Fitting an antibody to a polar face of a DP-EP family protein

A site built from strands and loops, with mostly polar side chains, offers an antibody little greasy surface to bury, and its hydrogen-bonding groups are already well served by water. This was the problem posed by the target, a bacterial DP-EP family protein. All structures and binding effects here were computed, not measured, and may be mistaken.

Target sequence: MSVQNIQVTVSLDASNTPVFNYAPAGPVVVTESGTQIVYSLQDKTGKGLSFAGAAFATPFDRVIDAVELLNETTLALYDTDTIGGETGFRLVFNIAGSTLQLCSPDPQVINKDVK

Starting antibody Fv: VH: EVQLVESGGGLVQPGGSLRLSCAASGFIFSEYFMNWVRQAPGKGLEWVGEIIGGTPSPTTHYAESVKGRFTISRDDSKNSLYLQMNSLKTEDTAVYYCARTEPIPLEDGLVIFALDPWGQGTTVTVSS VL: DIVMTQTPLSLSVTPGQPASISCKSSQSLSSSWGKAYFNWVLQKPGQSPQRLIYEASNGLSGVPDRFSGSGSGTDFTLKISRVEAEDVGVYYCMQTGKLSTFGQGTKLEIK

Computed backbone of the complex, before any changes:
């Protein structure tokens, strides 16, 4: 299974608005069947962020098969079939001491499988 | 193979300006966040600032001791990191290191964020 | 504004004996995840600082097995089970959970 690793760093701007940075940046391109996409969280907000999961607008398109919370700072997504296409999702985070959750402001991930 | 090489250090008077460069090789520079760290003679390490994200819209953060006087920038097409230092003070005298933020997976699956590698440093002396 | 406080600031150890360095943060680095945002840096005499990572996966570890770390919340400890001459240098703790900060450093010497 091929693995793609993405660091997500969350910080605050001068207005306490969350700012998201990804390394590597841009859409995630999947060209092999059986890909694991791993997000690693670097929390620079001081608010005690941890992964809660990922939320999909089109969860039935079969582009991403599963989401697994490996630990509170590591989230895995699995693409196990060859169904091509584009899907979007948002990362969802818990906030220590709060019942509110944080989500990424824009959809992540564009997948395009080899056919 | 992964290397960071600082340059641009020298002697400057208080109130002056100096620009440091850090040349990166052996990795895809645009995919990593970068740091500046300094060490005054005989003293410990002091984090100066970071640049998170790449061209065109990176986010920067600075230690309070340099905020408003120092500016971190990068040019991903040249694999280069920069530190513009203005309104220099004698307290800014130090060896300046650039360092890459590296996410390191541990055996228990936890990922930590370390500075690896570090450059060899460039010396800035601010004296009248 | 997370302050990292190291003890001791200087340590002189007979070769083969254990050493222990403590680091305390002024705030929890996260409610559950202090270890994730905590690491140690070693600066050997005359050299640039270098990461001190134990238990890295895939053979990425750069330290002997005699180094171990522990801690959670605000209290972290680095232990060397048997100090050797190559271990001399200044050990810094570091946090990356907010604006990064270093401890004052602990100078390890052989006696």

Numbering runs sequentially along each chain, and antibody residues are marked heavy or light. In the starting model, CDR-H1 and CDR-H2 lay over target Q7, T9 and the stretch from N21 to P24. CDR-H3 reached target S40 to Q42 and N71, while the light chain met the stretch from L41 to G46.

1. Heavy I52→L + light G97→N scored above the start, and both swaps were carried forward. The leucine rested on target T9 and N21, as isoleucine had. Where glycine had only grazed the target, asparagine hydrogen-bonded to the backbone of D43, and heavy P103 also gained contact with target Q7. Either the new bond or the altered branching may have helped.

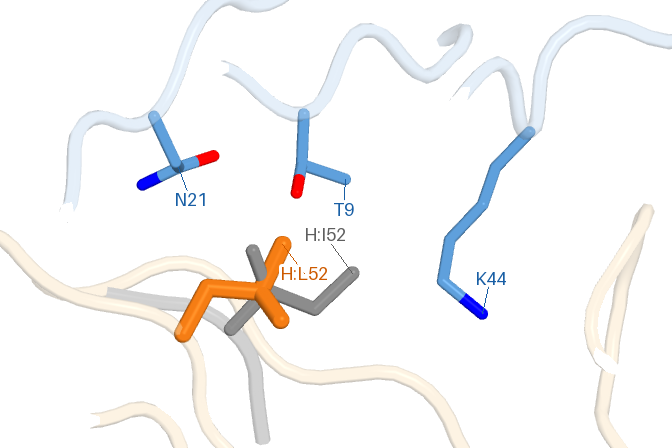
Heavy I52→L, with the old side chain gray, the new one orange, and target T9, N21 and K44 blue. Each close-up shows one of several predicted models, with close polar atoms joined by dashes; the description keeps to bonds found in a majority of the models.

2. Heavy G109→N + heavy L110→S + heavy V111→L was predicted to be severely damaging. In this part of CDR-H3, glycine had made a backbone hydrogen bond to target N71, leucine had brushed N71 and T73, and valine had leaned on S40. The mutant could not be placed reliably on the target, leaving the responsible swap unknown.

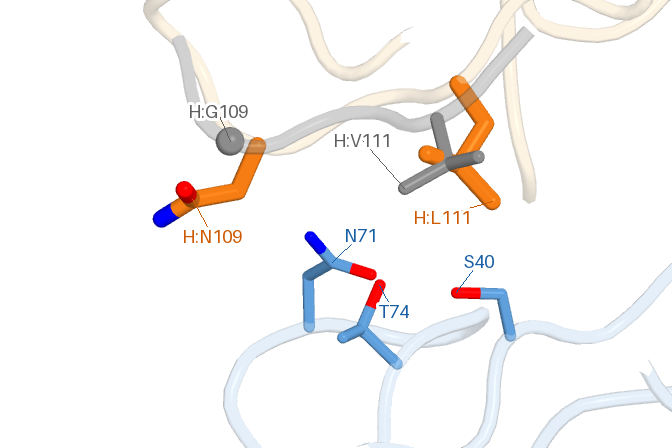
Heavy V111→L and G109→N with target S40, N71 and T74.

3. Heavy E31→D scored far above the best design so far and was kept. This CDR-H1 residue lay against target P24 both before and after, so the contacts did not explain the gain. Aspartate carries the same charge on a shorter side chain, which may have fitted more easily beside the proline ring.

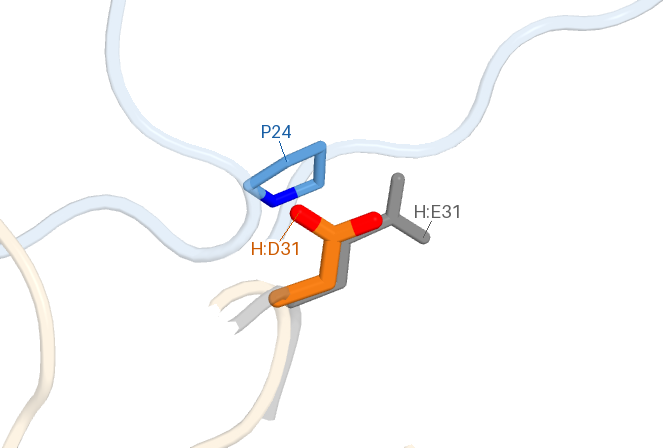
Heavy E31→D beside target P24.

4. Heavy F113→S + light W33→S + light N97→I scored far below the best design so far. The phenylalanine had covered target Q7, S40, L41 and Q42, and the tryptophan N71 and E72, whereas light N97 by now only skimmed target D43 and K44. No dependable complex emerged, plausibly because serines could not fill the space left by two aromatic side chains.

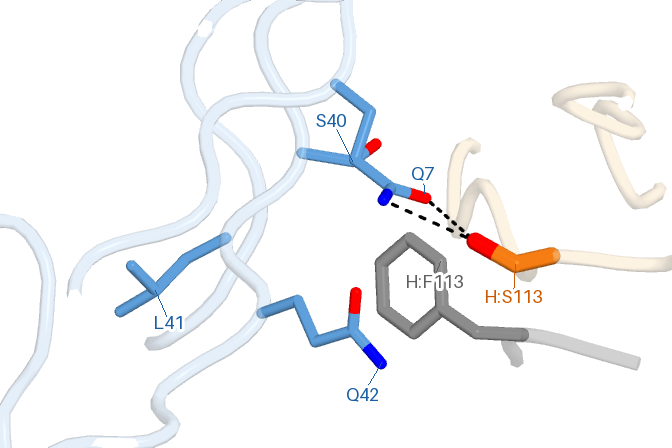
Heavy F113→S with target Q7, S40, L41 and Q42.

5. The single swap heavy L52→Y was predicted to be highly damaging. Leucine had sat between CDR-H2 and target T9 and N21, but with tyrosine the antibody's placement became uncertain. Since isoleucine and leucine had both been accommodated, the space probably suited a compact aliphatic group better than a long, rigid ring.

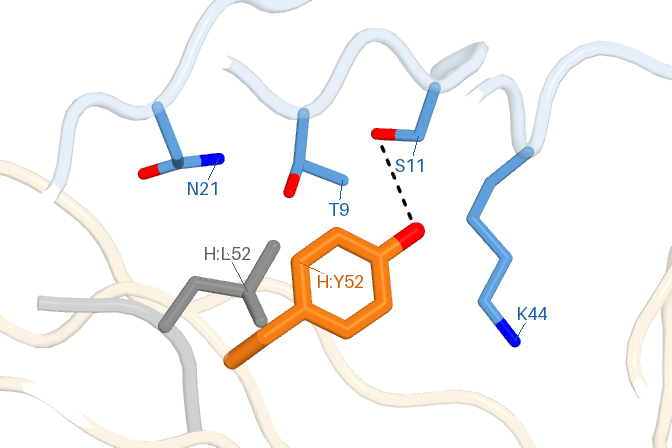
Heavy L52→Y with target T9, S11, N21 and K44.

6. With light N97→K, the mutant fell far below the best design so far. The CDR-L3 asparagine had made only glancing contact with target D43 and K44, too little to explain why no trustworthy binding geometry remained. Lysine may have been too long here, or its charge unwelcome near target K44.

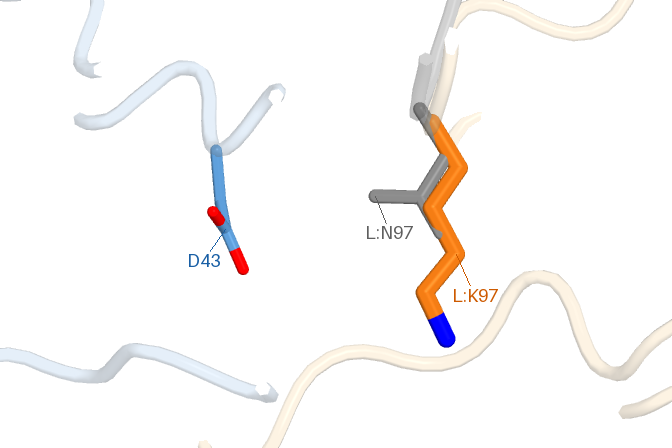
Light N97→K near target D43, overlaid on the earlier design's pose.

7. Heavy F113→L was predicted to do major damage. The CDR-H3 ring had spanned target Q7 and S40 to Q42, and its replacement left no well-defined complex. Leucine is also hydrophobic, so greasiness alone seemed insufficient. A broad, flat face probably lay better across these strands.

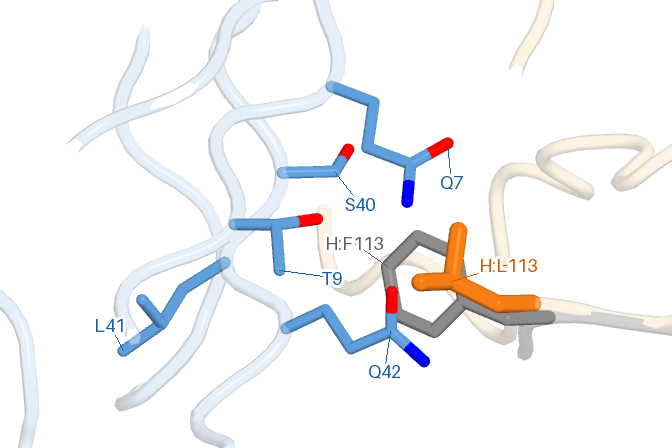
Heavy F113→L on the earlier design's pose, with target Q7, T9 and S40 to Q42.

8. Heavy D108→N + heavy G109→Y + light K98→I was predicted to be tolerated, scoring about level with the best design so far, and was not kept. Heavy position 108, previously without a steady partner, gained a backbone hydrogen bond to target N71. Tyrosine retained glycine's backbone bond to target N71, added one to T74 and rested on L70. Isoleucine preserved lysine's backbone bond to target K44 and touched G46. The extra contacts brought no clear net benefit.

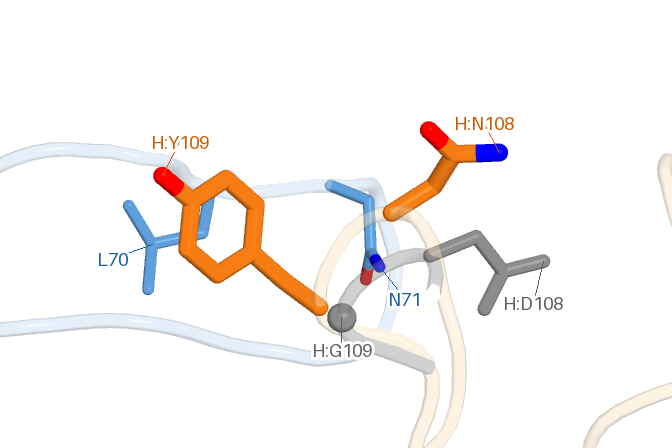
Heavy G109→Y and D108→N with target L70 and N71.

9. Heavy L52→Q + heavy T101→V + heavy F113→Y scored far below the best design so far. Leucine had covered target T9 and N21, phenylalanine had covered Q7 and S40 to Q42, and threonine had scarcely reached Q7. The new contacts could not be modelled with confidence. Adding polar groups at two packing positions may have been costly, since burying them strips away their water.

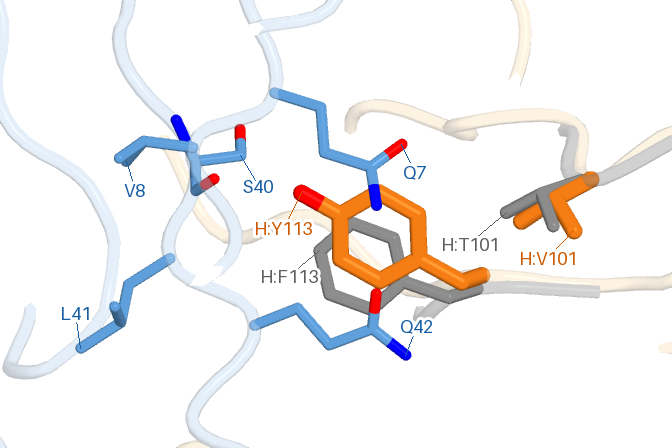
Heavy F113→Y and T101→V on the earlier design's pose, with target Q7, V8 and S40 to Q42.

10. Heavy T101→S + heavy L110→F + light N97→F was predicted to be very damaging. All three original residues had been marginal contacts, near target Q7, N71 and D43 respectively, and the mutant found no convincing placement. The new rings may have crowded the interface, because a faint contact need not mean spare room.

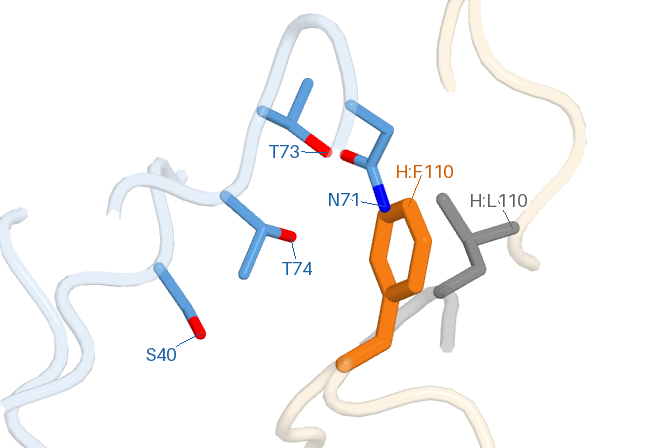
Heavy L110→F with target S40, N71, T73 and T74.

11. Heavy F33→M put the mutant far below the best design so far. The CDR-H1 phenylalanine had pressed against target Q7, N21, Y22 and A23, while methionine gave no reliable bound arrangement. A flexible, narrow side chain was probably a poor substitute for a rigid ring bridging two strands.

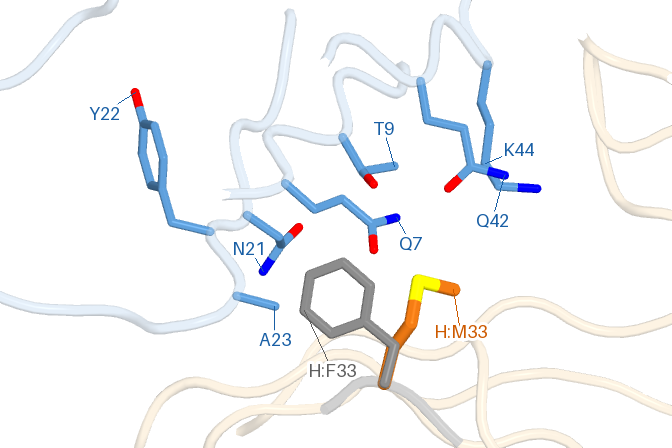
Heavy F33→M on the earlier design's pose, with target residues including Q7, N21, Y22 and A23.

12. Heavy G109→Y + light N97→G + light K98→I was predicted to be advantageous, and all three swaps were carried forward. Tyrosine again added packing on target L70 and a backbone hydrogen bond to T74 alongside the one to N71, and heavy D108 gained a backbone bond to N71. Light G97, restored in place of the loosely engaged asparagine, took over the backbone bond to target K44 from light position 98, where isoleucine now lay on target G46. Mutant 8 shared two of these swaps without improving, so light G97, heavy D108 or both probably mattered in this setting.

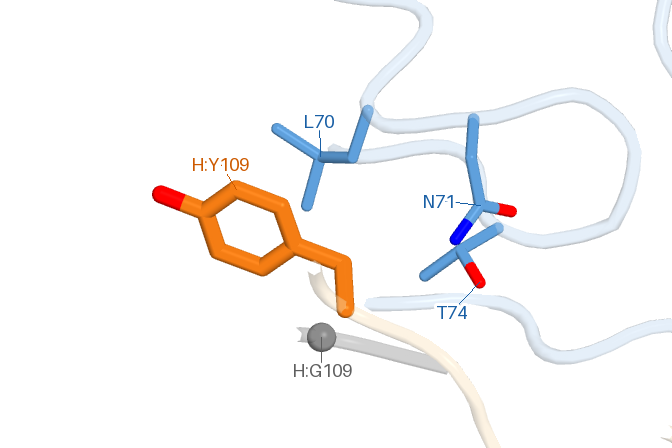
Heavy G109→Y with target L70, N71 and T74.

13. Heavy F33→S + heavy Y109→F scored far below the best design so far. Serine held none of the ring's contacts with target Q7 and N21 to A23. Heavy F109 kept target L70 and the backbone bond to T74 but lost that to N71. Elsewhere, heavy T59 switched its hydrogen bond from target N21 to S11, and light Y37 and T96 lost contacts with target D43 and Q42. Given mutant 11, removal of the heavy F33 ring was the likelier cause.

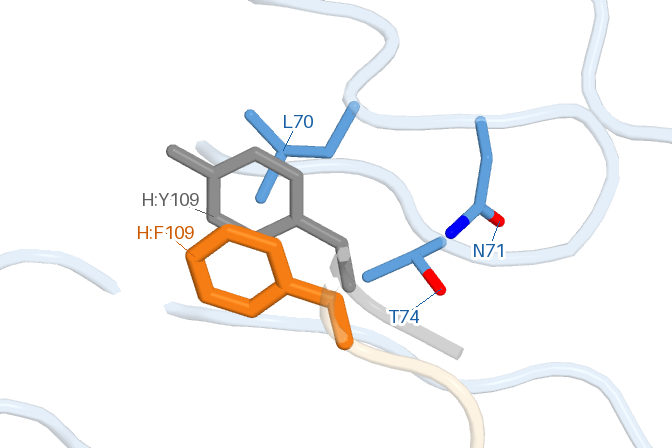
Heavy Y109→F with target L70, N71 and T74.

14. Severe damage was predicted for heavy E50→Y + heavy L52→Y + light Y37→K. The glutamate had formed a salt bridge with target K44, and the leucine had met T9 and N21. Light Y37 had lain along target L41 to D43, hydrogen-bonding to the backbone at both ends. No credible complex remained. Heavy L52→Y had already been damaging alone, so the cost of the other swaps could not be judged.

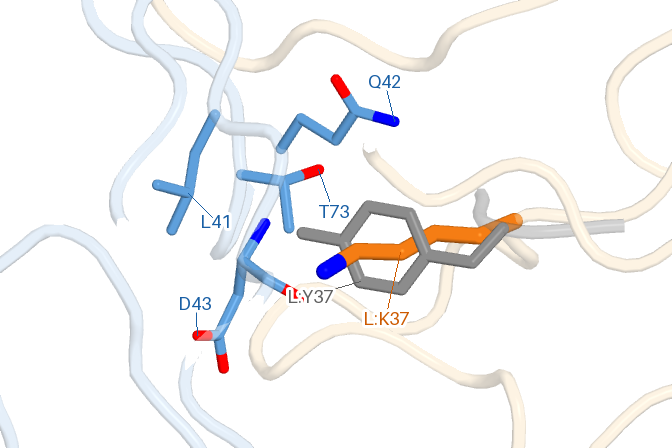
Light Y37→K on the earlier design's pose, with target L41, Q42, D43 and T73.

15. Heavy Y109→R + heavy F113→M + light S32→G came in far below the best design so far. Arginine kept target L70 and N71 and gained a salt bridge to E68, but dropped the bond to T74. Methionine reached target Q7 and S40 but no longer L41 or Q42, and glycine gave up serine's hydrogen bond and packing with E72. Heavy P103 also left target Q7. One new charge pair apparently could not repay these losses.

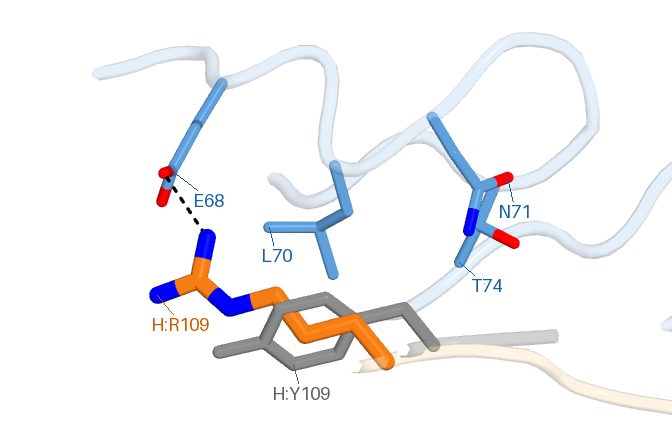
Heavy Y109→R with target E68, L70, N71 and T74.

16. Heavy D108→Q was predicted to be tolerated, with essentially no change, and aspartate was retained. Both residues made a backbone hydrogen bond to target N71. That bond seemed to depend little on the charge or length of this CDR-H3 side chain.

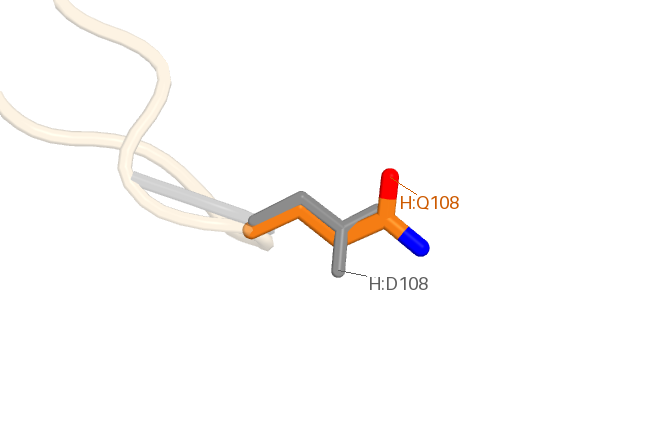
Heavy D108→Q, with no target residue near enough to be drawn.

17. Heavy F33→M + light I98→K scored far below the best design so far. The swaps removed the ring from target Q7 and N21 to A23 and the isoleucine from G46, and the bound position became uncertain. Lysine had been accommodated in earlier designs, whereas methionine had been damaging alone, making it the stronger suspect.

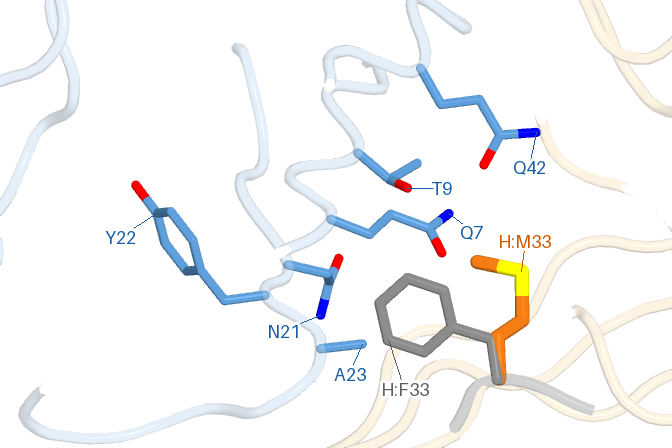
Heavy F33→M on the earlier design's pose, with target Q7, T9, N21 to A23 and Q42.

The best design overall was mutant 12, which scored far above the start and had a confidently predicted interface. Its net changes were heavy E31→D + heavy I52→L + heavy G109→Y + light K98→I.

Final sequence: VH: EVQLVESGGGLVQPGGSLRLSCAASGFIFSDYFMNWVRQAPGKGLEWVGEILGGTPSPTTHYAESVKGRFTISRDDSKNSLYLQMNSLKTEDTAVYYCARTEPIPLEDYLVIFALDPWGQGTTVTVSS VL: DIVMTQTPLSLSVTPGQPASISCKSSQSLSSSWGKAYFNWVLQKPGQSPQRLIYEASNGLSGVPDRFSGSGSGTDFTLKISRVEAEDVGVYYCMQTGILSTFGQGTKLEIK

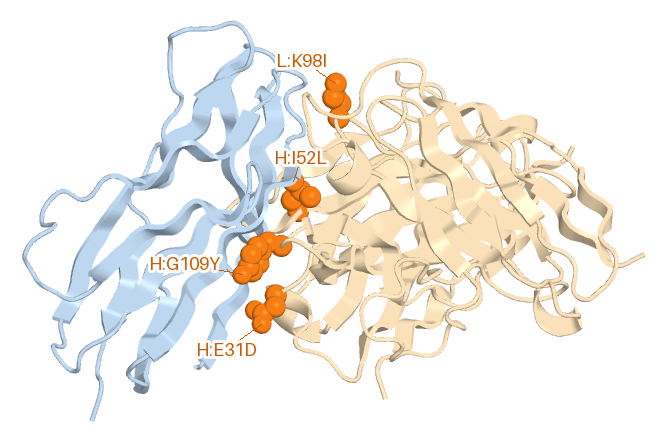
The final complex, with the target pale blue, the antibody pale orange and side chains that differ from the start as orange spheres.

Against this target, the predictions favored two flat phenylalanine rings: heavy F33 over target Q7 and N21 to A23, and heavy F113 over Q7 and S40 to Q42. They also favored a compact aliphatic residue at heavy 52 and, strongly, aspartate over glutamate at heavy 31. Heavy Y109, light G97 and light I98 were favored as a set, combining packing with backbone hydrogen bonds. Heavy E50, light Y37 and light S32 supplied modelled polar contacts, although none was tested alone, and heavy 108 accepted a neutral amide. The predictions argued against replacing either phenylalanine, putting tyrosine at heavy 52, or placing lysine, and perhaps any bulky side chain, at light 97.